Engineer: A leucine on one of the target's strands lies between a valine-and-proline loop and a pair of lysines. The protein is 5-hydroxyisourate hydrolase from Kluyveromyces dobzhanskii.

Target: MENVTYPSRMEGKDTVSGKPAADVVCSVSELLLNDDNTDAGTVESEFQFALGKTNSDGRVTQWVFEPNPSERSRLRELGIIEQSANKLDWQVLKPGHYKIRFHVGKYFRQKKETSFFPFVDIVFEVSDTRHYHIPLLLSNFGYTTYRGS

Starting 92-residue minibinder: MISAEELFELIKEEYKDEISDNNFLYIELILDIFDDDPETIEKLYKDFKKNKPDVSKLFKLFSDALKYKDNAKNGKIGDMTKIKSKKGKGKQ

The predicted pose of the binder on its target:
Amino acid sequence: MENVTYPSRMEGKDTVSGKPAADVVCSVSELLLNDDNTDAGTVESEFQFALGKTNSDGRVTQWVFEPNPSERSRLRELGIIEQSANKLDWQVLKPGHYKIRFHVGKYFRQKKETSFFPFVDIVFEVSDTRHYHIPLLLSNFGYTTYRGS
Amino acid sequence: MISAEELFELIKEEYKDEISDNNFLYIELILDIFDDDPETIEKLYKDFKKNKPDVSKLFKLFSDALKYKDNAKNGKIGDMTKIKSKKGKGKQ
Repeated sequence: MENVTYPSRMEGKDTVSGKPAADVVCSVSELLLNDDNTDAGTVESEFQFALGKTNSDGRVTQWVFEPNPSERSRLRELGIIEQSANKLDWQVLKPGHYKIRFHVGKYFRQKKETSFFPFVDIVFEVSDTRHYHIPLLLSNFGYTTYRGS
Repeated sequence: MISAEELFELIKEEYKDEISDNNFLYIELILDIFDDDPETIEKLYKDFKKNKPDVSKLFKLFSDALKYKDNAKNGKIGDMTKIKSKKGKGKQ
């Protein structure tokens, strides 16, 4: 039995060098949008539940999760299950609204380059349980994202 | 000024019997974001030493720093600019 799933693939690529954007820390948050007169897209609350870092291929292949035990039931609702003591497994990306933050400022500072972005936030909606690919094509003064699958 | 690596080593030694390796990785990733930001590292170090936090408070200290980098509420910038006009309740 193979459980290869990260329920979504987060990827960074440096479009100036043409290389993967390695060693970028990413955080993932669940967003609860305010549905009272919700036309403004107002965020009622945000729960950051996972951290990861891009590898040499620019992909995040390992996540660590909110460590506070009081949040375990909330992690379970997000599809993150404690398999054994202190071993959490992200089994599925549940439908909902999310934000991923790429902490790209350090990436450019270590290259001794200026950049317009201290971080890049991508807010997205998951409407089913398919595997989502969310790339960040990154340059010093611009970025592009799209749903790759 | 203390480095991110030195701060992480201090935390590992202080909590070595209280925090799992996986949860140390959580703290390490937060410190990695700030490893070339010595002002943030120094603030985290001072708060750590001042508060002498238990494990739960330690994780909160680091997660809050990540959520509030450089725009922590101690800056009152823009505080007064938005509160009143948005609350127009016509109805009241």

Analyst: That leucine is L51. Names like that denote target residues, while binder residues go by position. Every structure and outcome here is computed, with nothing measured in a lab.

Engineer: Does S to H at position 56, where the serine grazes N68, loosen the binder's hold?

Analyst: No, the predicted hold is about the same. Histidine hydrogen-bonds to N68, apparently adding little, so serine stays.

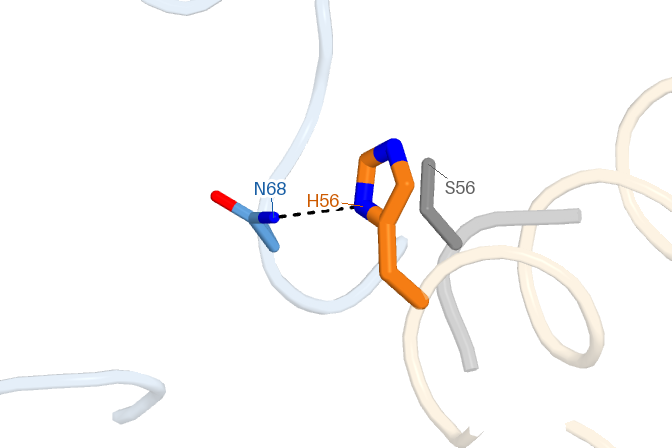
S to H at position 56 beside N68, with the old side chain gray, the new orange and target residues blue. These views use one predicted model apiece and draw its polar contacts as dashes; the text follows the consensus of the predictions, so the two can differ.

Engineer: Phenylalanine 59, on the binder's fourth helix, rests against P67. Does F to L there hurt or help?

Analyst: It helps predicted binding and becomes the baseline. Leucine keeps P67, and position 25 gains Q62, although positions 23 and 26 lose P67 and F65 respectively. The smaller side chain may let the helices settle better.

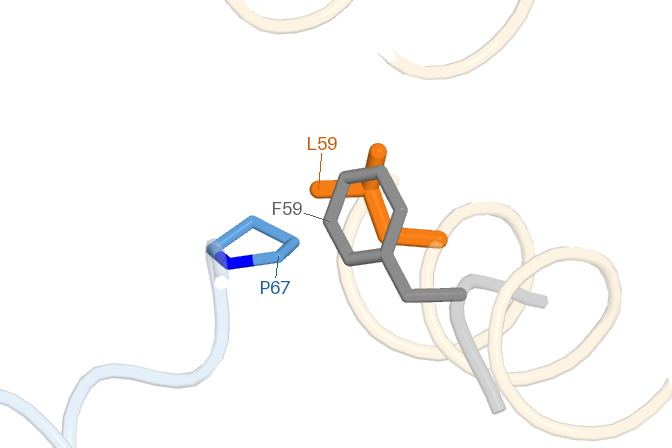
F to L at position 59, beside P67.

Engineer: Next come L to V at position 25, L to K at 29 and D to L at 35. The leucines, on the second helix, cover Q62, V64, V25 and L51 through K53; the aspartate pairs with K106. Is binding reduced?

Analyst: Yes, sharply in the prediction, which finds no reliable pose. Putting lysine on a hydrophobic patch near K53 is one suspect, but the swaps are not separated.

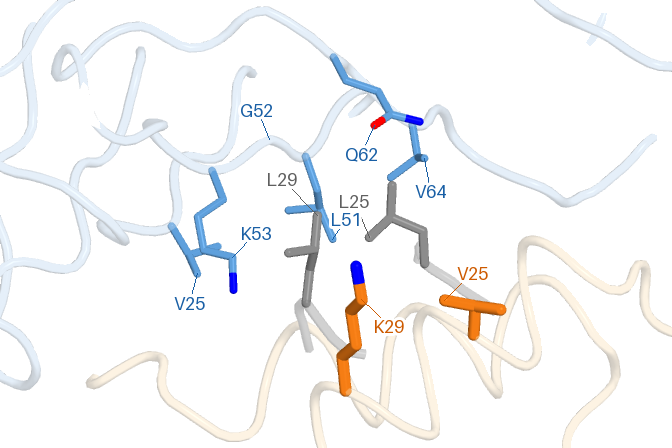
The swaps at positions 25 and 29 on the earlier pose, with V25, L51, K53 and V64.

Engineer: Leucine 66 touches L51. Does L to V there outperform the baseline?

Analyst: No, it is predicted to underperform. Valine only brushes Q48, and the binder shifts. It is probably too short to reach L51.

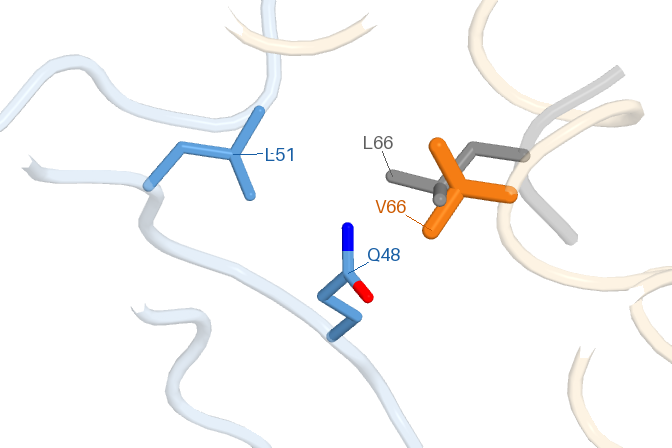
L to V at position 66, with Q48 and L51.

Engineer: Is Y to I at position 26, with D to Q at 36 and L to I at 66, a downgrade? The tyrosine spans L51, V64 and P67, the aspartate pairs with R109, and the leucine meets L51.

Analyst: Yes, a large predicted downgrade, without a dependable pose. Losing the ring, losing the charge or reshaping position 66 could each contribute.

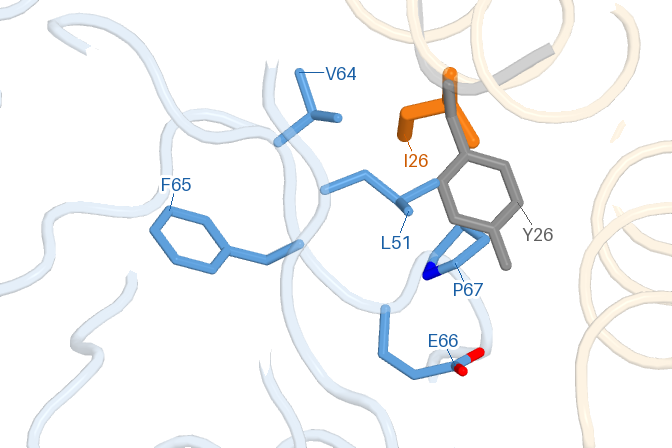
Y to I at position 26, with L51, V64 and P67.

Engineer: Could F to L at position 34, I to S at 77 and I to L at 83 tighten the hold? None has a steady target contact.

Analyst: No, the modelled hold stays similar. The pose moves, but the replacements also lack lasting contacts. The baseline stands.

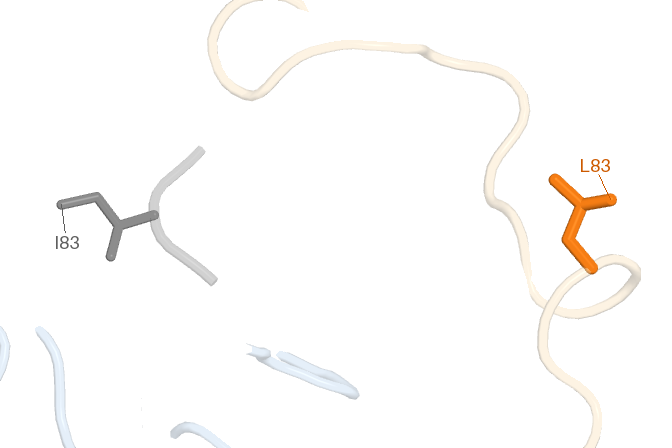
I to L at position 83, with no target residue nearby.

Engineer: Isoleucine 33 lies against V25 and H103. Does I to V there weaken the hold?

Analyst: Yes, the predicted hold is reduced. Valine keeps both partners, but the binder shifts, gaining contacts at F65 and E66 while losing others at Q62, V25 and K106. Isoleucine's extra carbon may help seat the helix.

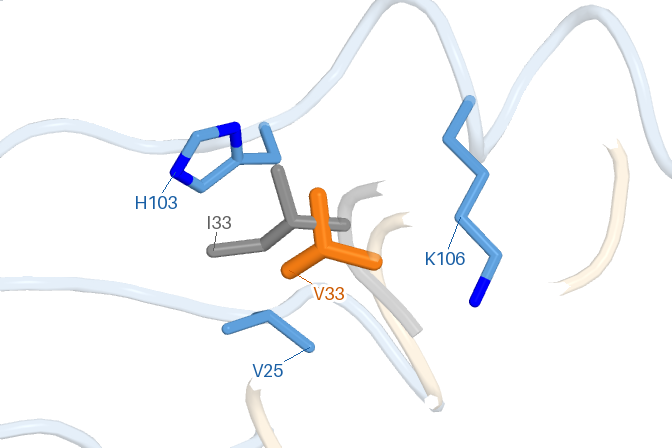
I to V at position 33, with V25, H103 and K106.

Engineer: Does Y to E at position 26 alone hurt or help, given the ring's contacts with L51, V64 and P67?

Analyst: It hurts predicted binding badly, leaving no trustworthy pose. A carboxylate is probably a poor substitute for a broad ring on this nonpolar surface.

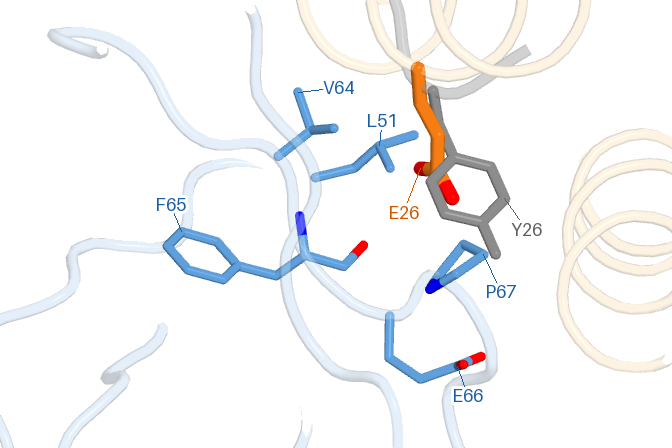
Y to E at position 26, with L51, V64 and P67.

Engineer: Take S to Y at position 63, N to E at 74 and K to H at 89. The serine skims E66, the asparagine hydrogen-bonds to R101, and the lysine has no steady partner. Does binding drop?

Analyst: Yes, predicted binding drops greatly. Glutamate pairs with K99 and R101 but approaches the acidic E46 and D121, and position 67 loses its salt bridge to E66. Repulsion may outweigh the new pairs, though the other swaps could matter.

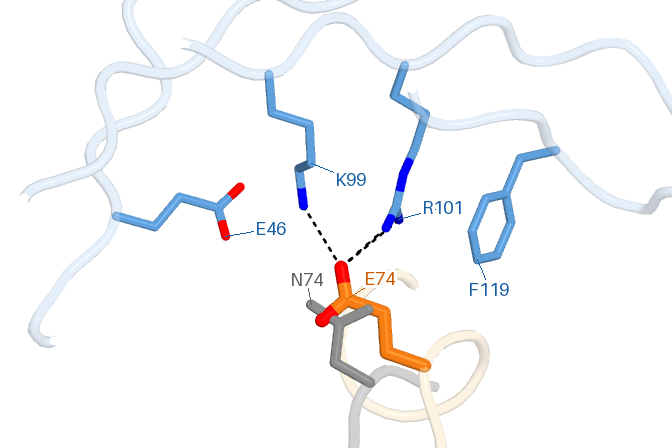
N to E at position 74, with E46, K99 and R101.

Engineer: Aspartate 32 touches V25 and pairs with K53 and K106. Does D to E there beat the baseline?

Analyst: No, they are predicted to perform alike, so aspartate stays. Glutamate keeps V25 and the K53 bridge, and touches K106 without pairing. Either acid seems to suit this spot.

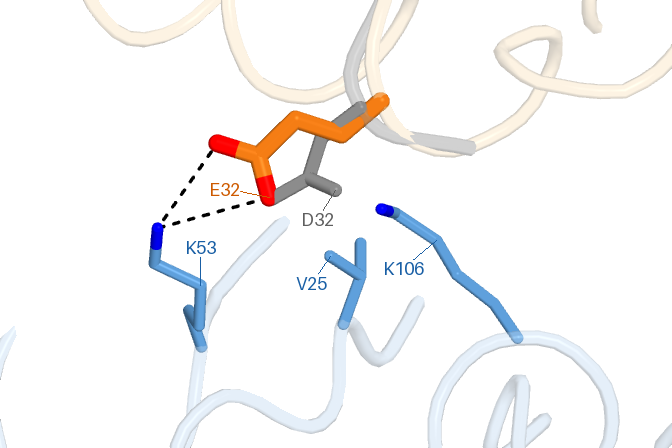
D to E at position 32, with V25, K53 and K106.

Engineer: Now that swap comes with D to L at position 70 and N to D at 74, where the old residues make a salt bridge and a hydrogen bond, respectively, to R101. Is this a downgrade?

Analyst: No, a predicted upgrade, and all three enter the baseline. In a shifted pose, glutamate 32 pairs with both lysines, leucine 70 lies against Q48 and R101, and aspartate 74 pairs with the target's R74. Since glutamate alone changes little, the other swaps probably matter, but their shares are unknown.

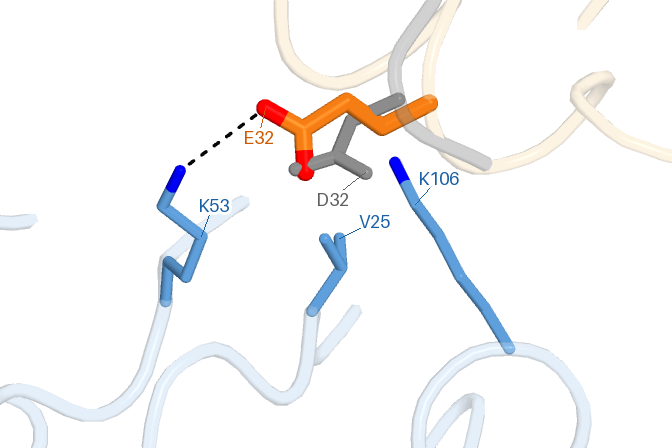
D to E at position 32 in the three-swap candidate, with V25, K53 and K106.

Engineer: Could K to S at position 73, a loop residue now lacking steady contacts, give a tighter hold?

Analyst: No, the expected hold is similar, and lysine stays. Serine hydrogen-bonds to R101, but aspartate 74 nears E46, perhaps cancelling the benefit.

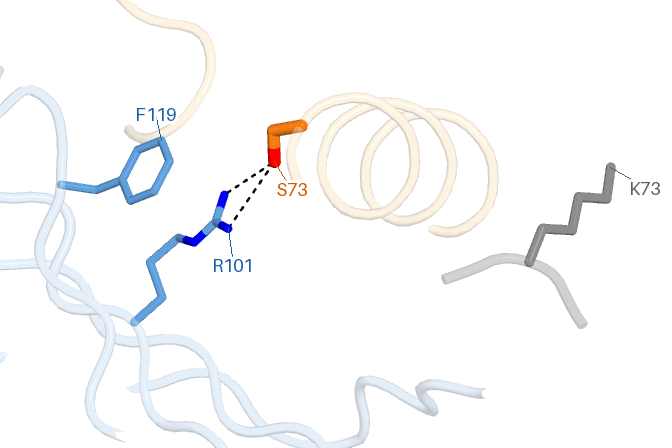
K to S at position 73, with R101 and F119.

Engineer: Do A to K at position 72, D to N at 74 and I to K at 77 loosen the hold? Currently these meet E46, R74, and V43 with S45, respectively.

Analyst: Yes, the predicted hold weakens. None of the replacements keeps a steady contact, suggesting that this edge contributes, without showing which position matters most.

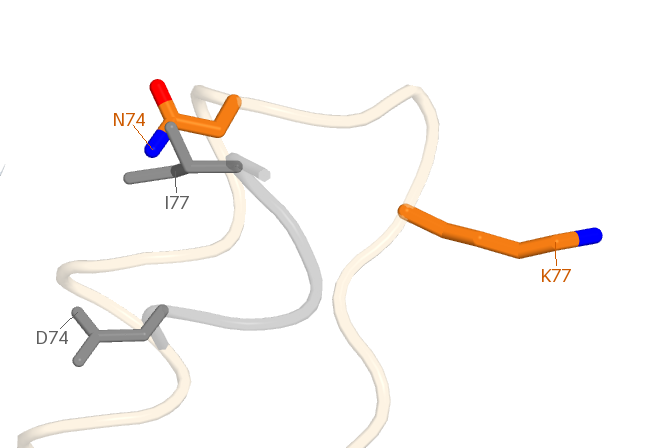
I to K at position 77 and D to N at 74, with no target residue nearby.

Engineer: Do I to V at position 33, L to R at 70 and T to V at 81 hurt or help? The isoleucine meets V25 and H103, the leucine Q48 and R101, and the threonine nothing steadily.

Analyst: They hurt predicted binding greatly. Valine 33 keeps its partners, but arginine moves to F119, and the second helix loses contacts around Q62 to F65. Valine 33 is already unfavorable alone, and R101 may repel the arginine.

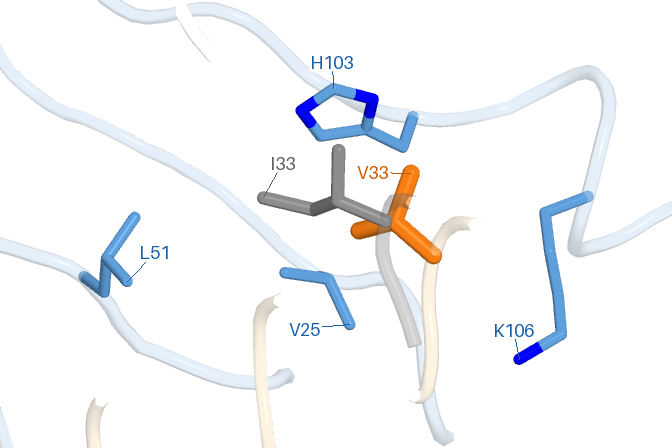
I to V at position 33, with V25, L51, H103 and K106.

Engineer: Do N to S at position 23, E to R at 32 and L to K at 59 reduce binding? Positions 23 and 59 touch P67, the former faintly, and the glutamate pairs with K53 and K106.

Analyst: Yes, predicted binding falls. Arginine pairs with D23 but sits near the positive K53, lysine pairs with E66, and tyrosine 26 loses F65 and P67. The new salt bridges apparently cannot repay the losses.

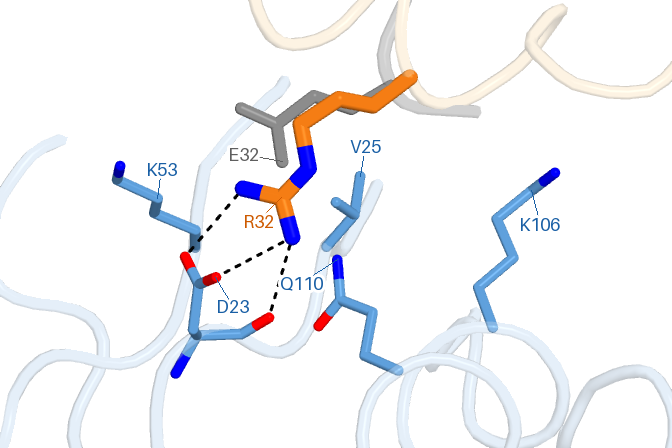
E to R at position 32, with D23, V25, K53 and K106.

Engineer: Glycine 78 has no steady partner. Does G to A there outperform the baseline?

Analyst: No, they are predicted to perform alike. Alanine finds no lasting contact either, and glycine stays.

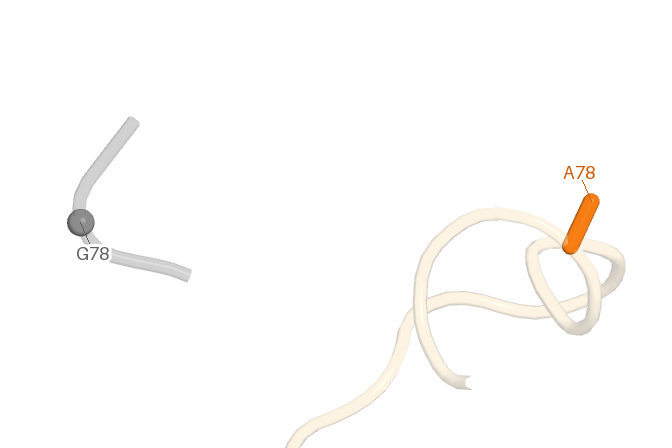
G to A at position 78, with no target residue nearby.

Engineer: Which candidate is best overall?

Analyst: The one with F to L at position 59, D to E at 32, D to L at 70 and N to D at 74, predicted to bind far better than the start.

Final sequence: MISAEELFELIKEEYKDEISDNNFLYIELILEIFDDDPETIEKLYKDFKKNKPDVSKLLKLFSDALKYKLNAKDGKIGDMTKIKSKKGKGKQ

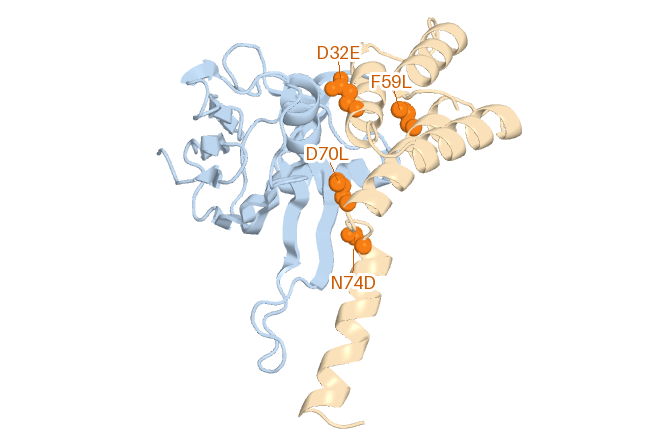
The final complex, with the target pale blue, the binder pale orange and changed side chains as orange spheres.

Engineer: What does this target want from a binder?

Analyst: The predictions favor a hydrophobic center over L51, V25, V64 and P67: tyrosine at position 26, isoleucine at 33, and leucines at 59 and 66. Leucines 25 and 29 belong to it too, though changed only jointly. Around it they favor acids at 32, 35 and 36 facing K53, K106 and R109, and leucine 70 with aspartate 74 near R101 and R74, on evidence mostly from combined swaps. They disfavor shortening 33 or 66, putting charge in the center, and adding salt bridges that bring like charges together.